# A nanobody against a bacterial glyoxalase

Our target is a glyoxalase from Gammaproteobacteria, or possibly one domain of it. The site is a set of β-strands and neighbouring loops, where hydrophobic side chains lie among histidines and charged residues.

Here is the target: MREQAENFVMHLLVEDVDAWHRHLSESGLTERFAVRMGDLVDQPWGMREFVLFDPSGVLWHIAQNI

And here is our starting nanobody: QVQLVESGGGSVQAGGSLRLSCAASGTTSSIYMVGWFRQAPGKEREGVAALNIGSRRTYYADSVKGRFTVSLDNAKNTVYLQMNSLKPEDTALYYCAAYRLLDDDRYVGITIAYWGQGTQVTVSA

Numbering runs sequentially along each chain, with no antibody scheme. Every structure and every effect on binding here comes from computation rather than experiment.

At the start, binder M33, A50, Y59 and Y99 gather around W45 in a target loop. Binder Y32, L101, V108 and I110 lie against the strands, and binder D103 forms a salt bridge with target R36. We compare each candidate with the working design, the best one so far.

## CDR3 and the surrounding loops

We begin with I110→L in CDR3, which is predicted to leave binding about the same. Isoleucine rests on target V51, while leucine only brushes target Q43, E49 and H61. Binder V108 also trades target V51 for G38. Moving the side chain's branch point seems to rearrange the packing without improving it, so we keep isoleucine.

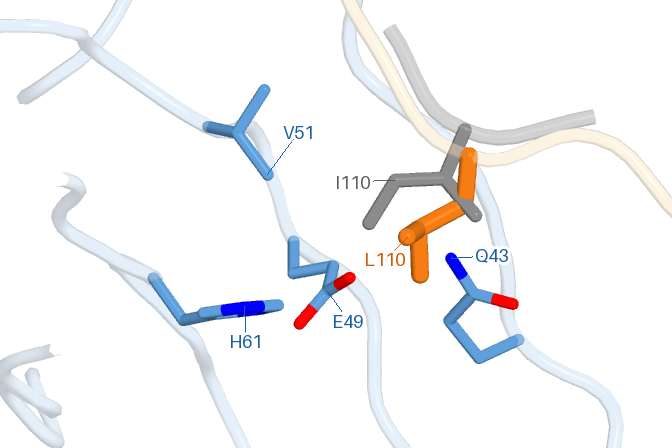
I110→L near target Q43, E49, V51 and H61, with the old side chain gray, the new one orange and target residues blue. These views use one predicted model apiece and draw its polar contacts as dashes; only those that persist from model to model count as bonds in the text.

In CDR2, I53→L + Y59→W is predicted to bind about as well as the working design. Originally, I53 touches target M1 and Y59 lies against target W45. Both mutations preserve the general chemistry, aliphatic and aromatic respectively, but the candidate's pose is too uncertain to say whether those contacts survive.

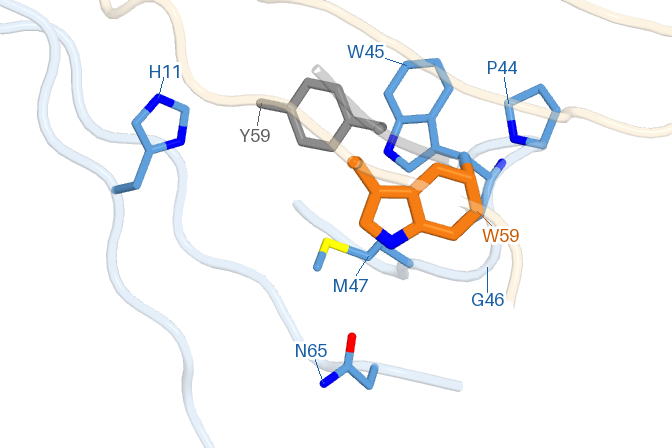
Y59→W with target H11, W45, M47 and their neighbours.

With S29→F + I110→L, predicted binding again holds level. S29, in CDR1, grazes target M1 and R2, and phenylalanine finds no lasting partner. Leucine once more gives up target V51. A large hydrophobic ring presumably offers little unless it has a surface to cover.

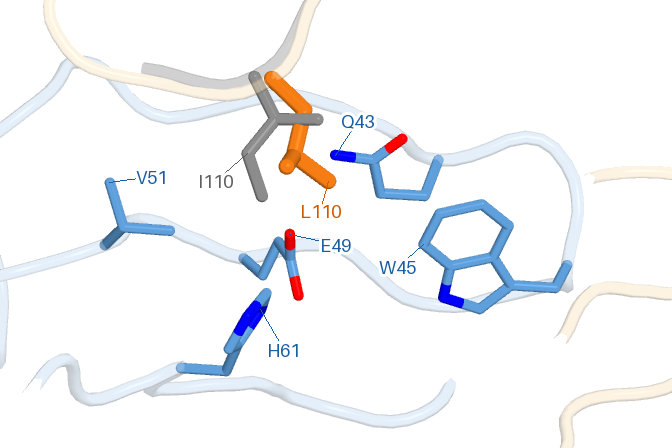
I110→L among target Q43, W45, E49, V51 and H61.

V108→Q + I110→H is predicted to weaken binding. V108 normally nestles among target R36, M37, V51 and F53, with I110 also on V51. The new side chains cannot be placed reliably. Polar groups may suit this largely hydrophobic patch poorly, though we cannot divide the blame between them.

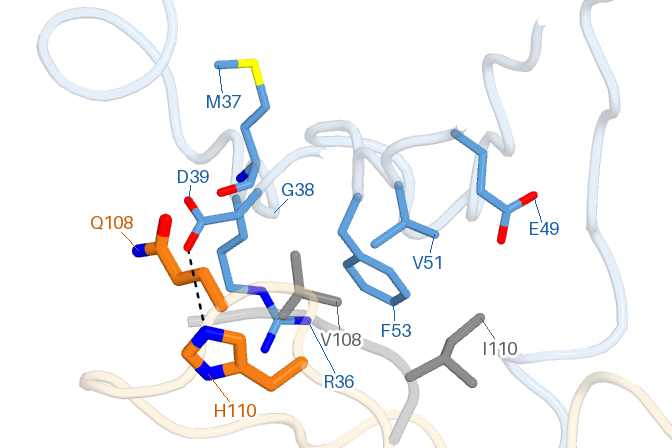
V108→Q + I110→H beside target R36 to D39, E49, V51 and F53.

## The rim of the interface

D104→A, in CDR3, makes no appreciable difference to predicted binding. The aspartate only skims target R36, and the alanine's position is uncertain. We can infer that this negative charge contributes little in the starting design.

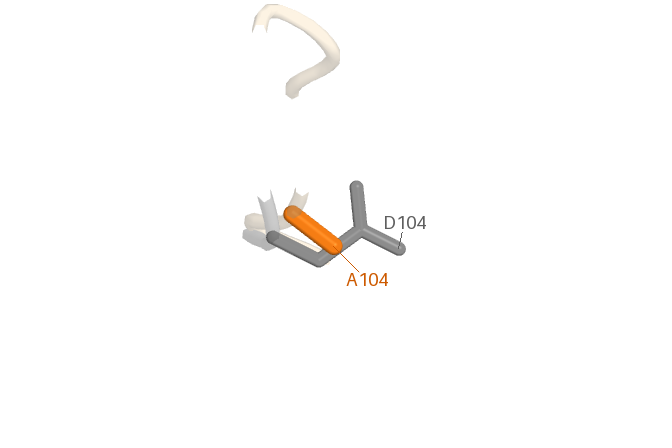
D104→A, with no target residue close enough to be drawn.

Back in CDR1, S29→N is predicted to bind much as before. Serine's faint contact with target M1 and R2 gives way to an asparagine with no consistent partner. Binder N77 gains a hydrogen bond to the backbone of target M1, apparently to no net benefit.

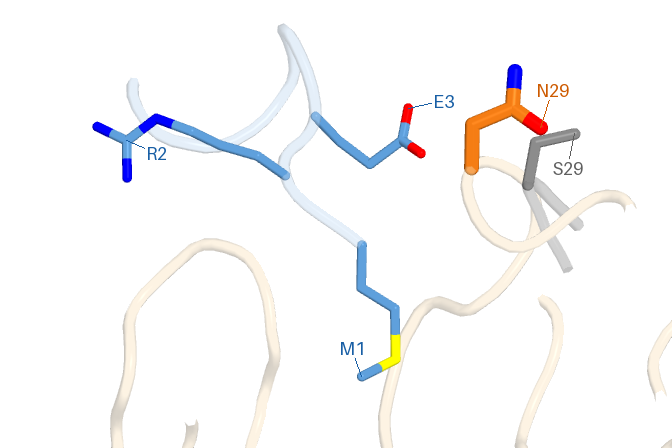
S29→N near target M1, R2 and E3.

## The strand face and its borders

For Y59→F in CDR2, the prediction is essentially unchanged binding. Phenylalanine keeps tyrosine's contact with target W45 and also reaches M47. That suggests the ring does the useful work here and the hydroxyl is dispensable at this stage.

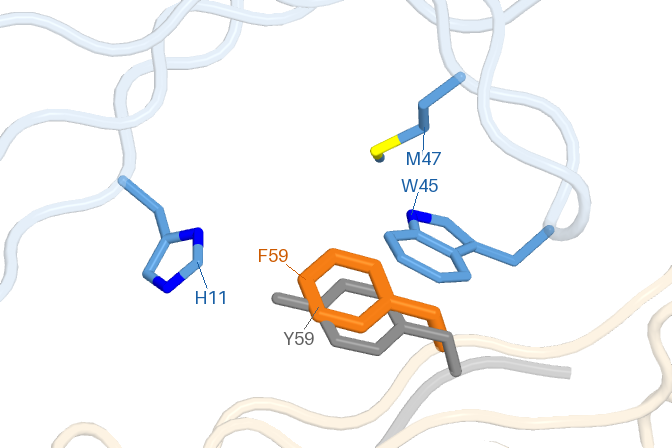
Y59→F beside target H11, W45 and M47.

G54→L + Y107→I is predicted neither to strengthen nor to weaken binding. G54, in CDR2, scarcely reaches target A5, while Y107, in CDR3, leans on target D39. Without a dependable pose, we cannot tell whether both mutations are neutral or their effects cancel.

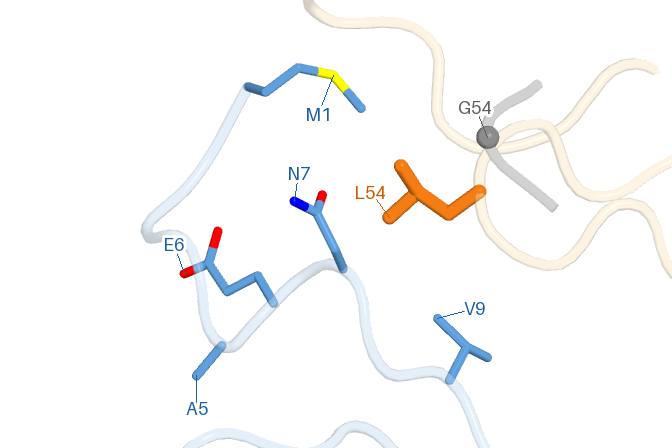
G54→L near target M1, A5, E6, N7 and V9.

The candidate carrying Y32→D + I110→H is predicted to bind worse. Y32, in CDR1, covers target L59 and H61 and hydrogen-bonds to that histidine, while I110 meets target V51. The new arrangement is unresolved. A short, charged aspartate is unlikely to replace the ring's packing, but H110 could also be responsible.

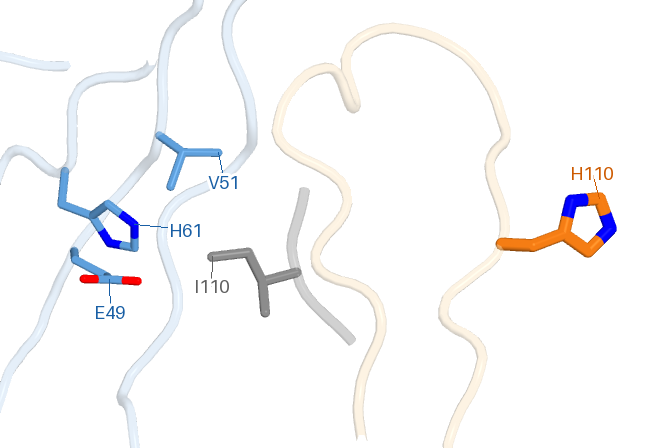
I110→H, laid onto the earlier design's pose, with target E49, V51 and H61.

Weaker binding is also predicted for Y32→H + L101→Q. L101, in CDR3, sits against target F53 and L59, sharing the latter with binder Y32. We have no trustworthy structure for the candidate, but making both side chains more polar plausibly costs hydrophobic packing on the strands.

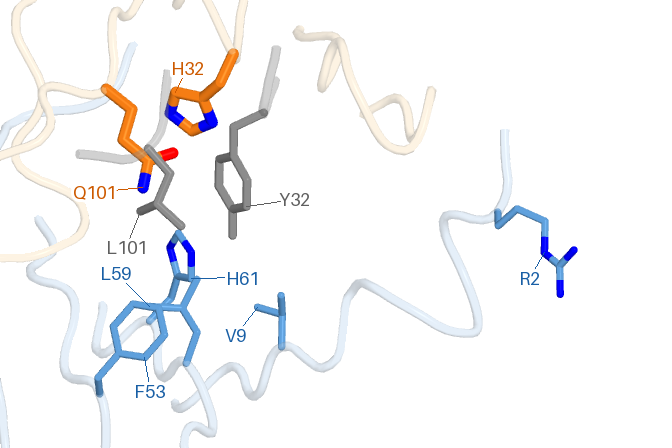
Y32→H + L101→Q with target R2, V9, F53, L59 and H61.

R57→K, in CDR2, leaves predicted binding about where it was. Arginine lies against target H11, and where lysine settles is unclear. Both are long and positively charged, which may explain the tolerance. Our working design is still the starting sequence.

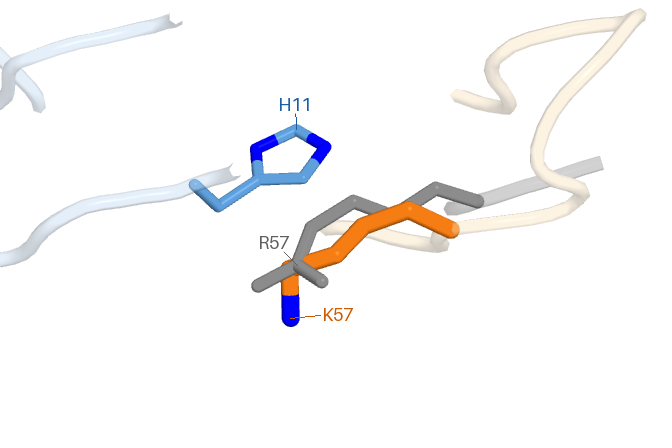
R57→K beside target H11.

In the same loop, G54→R is predicted to strengthen binding greatly. Glycine hardly meets target A5, whereas arginine lies along A5, E6 and V9. Binder S55 gains a hydrogen bond to target H11 and V108 picks up target G38, although V108 and I110 both lose their packing against target V51.

The long side chain probably covers surface that glycine leaves bare. Its charge may also suit target E6, though the model shows no salt bridge. Leucine here, alongside Y107→I, brought no gain, so bulk alone may not suffice. R54 enters the working design.

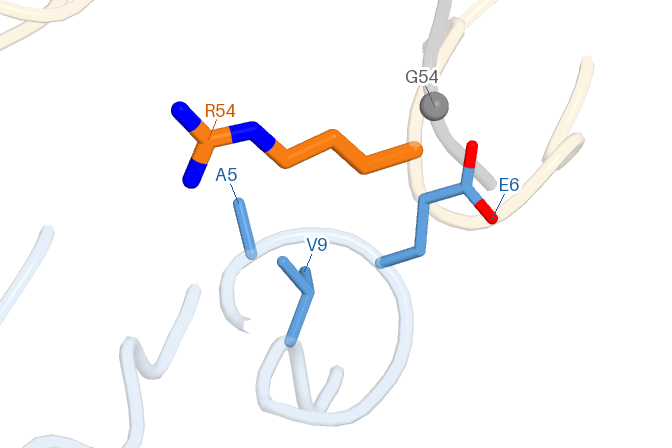
G54→R with target A5, E6 and V9.

On that background, I110→Q is predicted to bind worse. Isoleucine now makes only glancing contact with target Q43, E49 and H61. Glutamine forms a hydrogen bond to E49, but binder R54 loses its packing against target A5 and E6. The new bond may not repay that loss and the cost of taking an amide out of water.

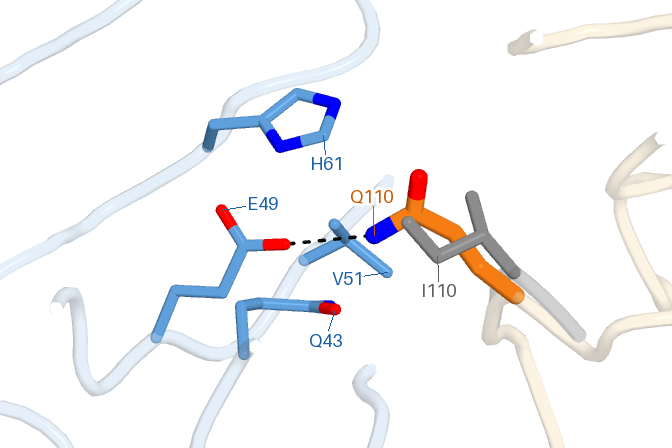
I110→Q among target Q43, E49, V51 and H61.

## Around target W45

Y99→R, in CDR3, is predicted to weaken binding sharply. Tyrosine rests against target W45, and the arginine candidate has no reliable pose. Arginine can pair well with tryptophan in general, but this position seems to prefer an uncharged aromatic ring.

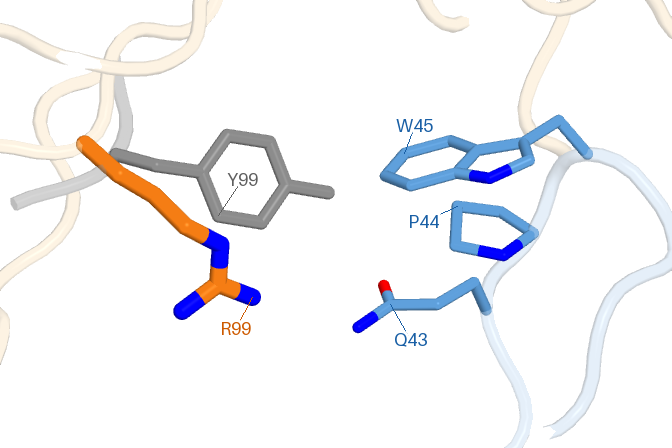
Y99→R, laid onto the earlier design's pose, with target Q43, P44 and W45.

With M33→L in CDR1, the nanobody is predicted to bind far better. Both side chains press against target W45, so the contacts alone do not explain the gain. Perhaps leucine, branched and less flexible, fits the indole ring with less loss of freedom. We carry L33 forward with R54.

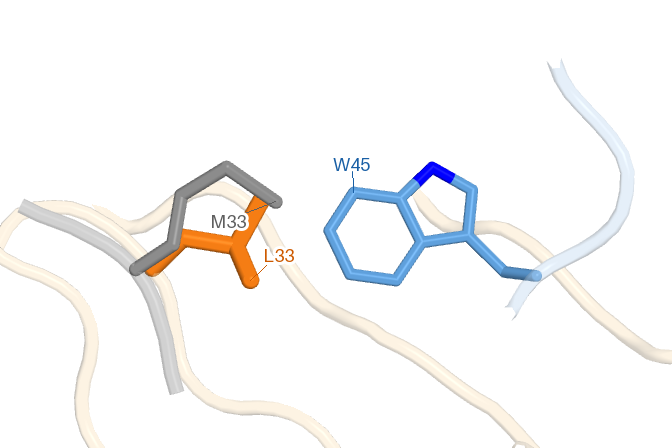
M33→L beside target W45.

## Around target R36 and F53

D103→Y, in CDR3, is predicted to weaken binding. Aspartate touches target R36 and F53 and makes the salt bridge to R36. Tyrosine loses that bridge but keeps both neighbours, reaches target E3 and forms a hydrogen bond between its backbone and that of target R2.

Elsewhere, binder D104 meets target M1, and binder R106 makes a backbone hydrogen bond with target M37. Binder V108 swaps target G38 for V51, and I110 loses a contact it now has with target W45. The bulky ring may push CDR3 into a less favorable arrangement despite the added contacts.

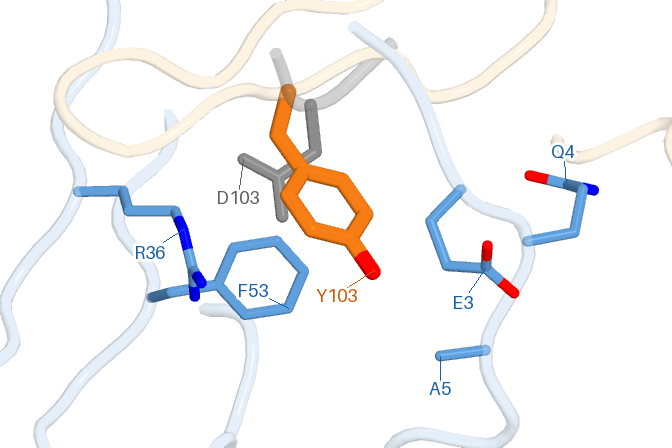
D103→Y with target E3, Q4, A5, R36 and F53.

R57→H + D103→N is predicted to bind better. Histidine keeps arginine's contact with target H11. Asparagine stays against target F53 but lets go of R36, salt bridge included. The bridge therefore looks dispensable, and tyrosine's problem may have been its size. Neither mutation is tested alone, so we cannot assign the credit, and both join the working design.

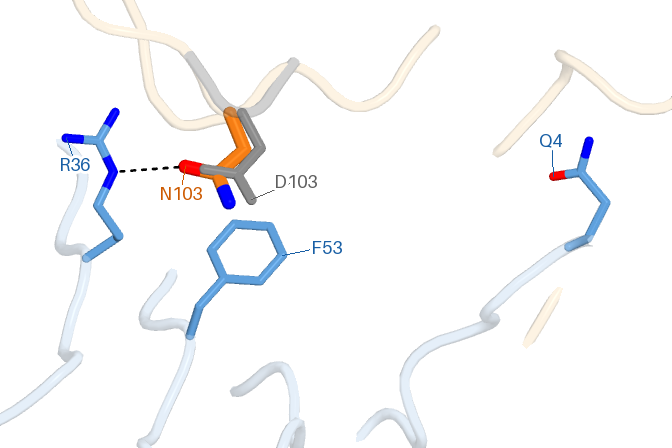
D103→N near target Q4, R36 and F53.

## The whole interface

The best design overall carries M33→L + G54→R + R57→H + D103→N. It is predicted to bind far better than the start, with a confidently modelled interface.

Here is its sequence: QVQLVESGGGSVQAGGSLRLSCAASGTTSSIYLVGWFRQAPGKEREGVAALNIRSRHTYYADSVKGRFTVSLDNAKNTVYLQMNSLKPEDTALYYCAAYRLLNDDRYVGITIAYWGQGTQVTVSA

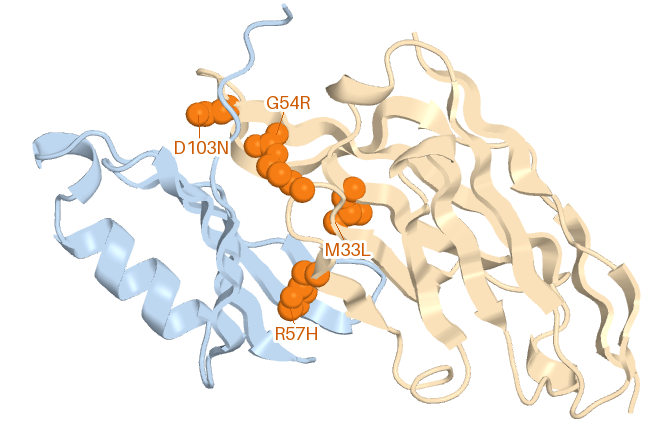
The final complex, with the target pale blue, the binder pale orange and side chains that differ from the start as orange spheres.

So what does this target want from a binder? Around target W45, the predictions favor a hydrophobic enclosure, with leucine at binder position 33, tyrosine at 99 and an aromatic ring at 59. Across target F53, L59 and H61, they favor keeping binder Y32, L101 and V108, though that evidence comes from paired mutations. Binder position 110 does best with an aliphatic side chain.

Along target E6 and V9, the predictions favor arginine at binder position 54, with neighbouring S55 hydrogen-bonding to target H11. They also favor binder H57 and N103 together. The things to avoid are arginine at 99, tyrosine at 103 and polar replacements in the hydrophobic contacts, even when they offer a new hydrogen bond.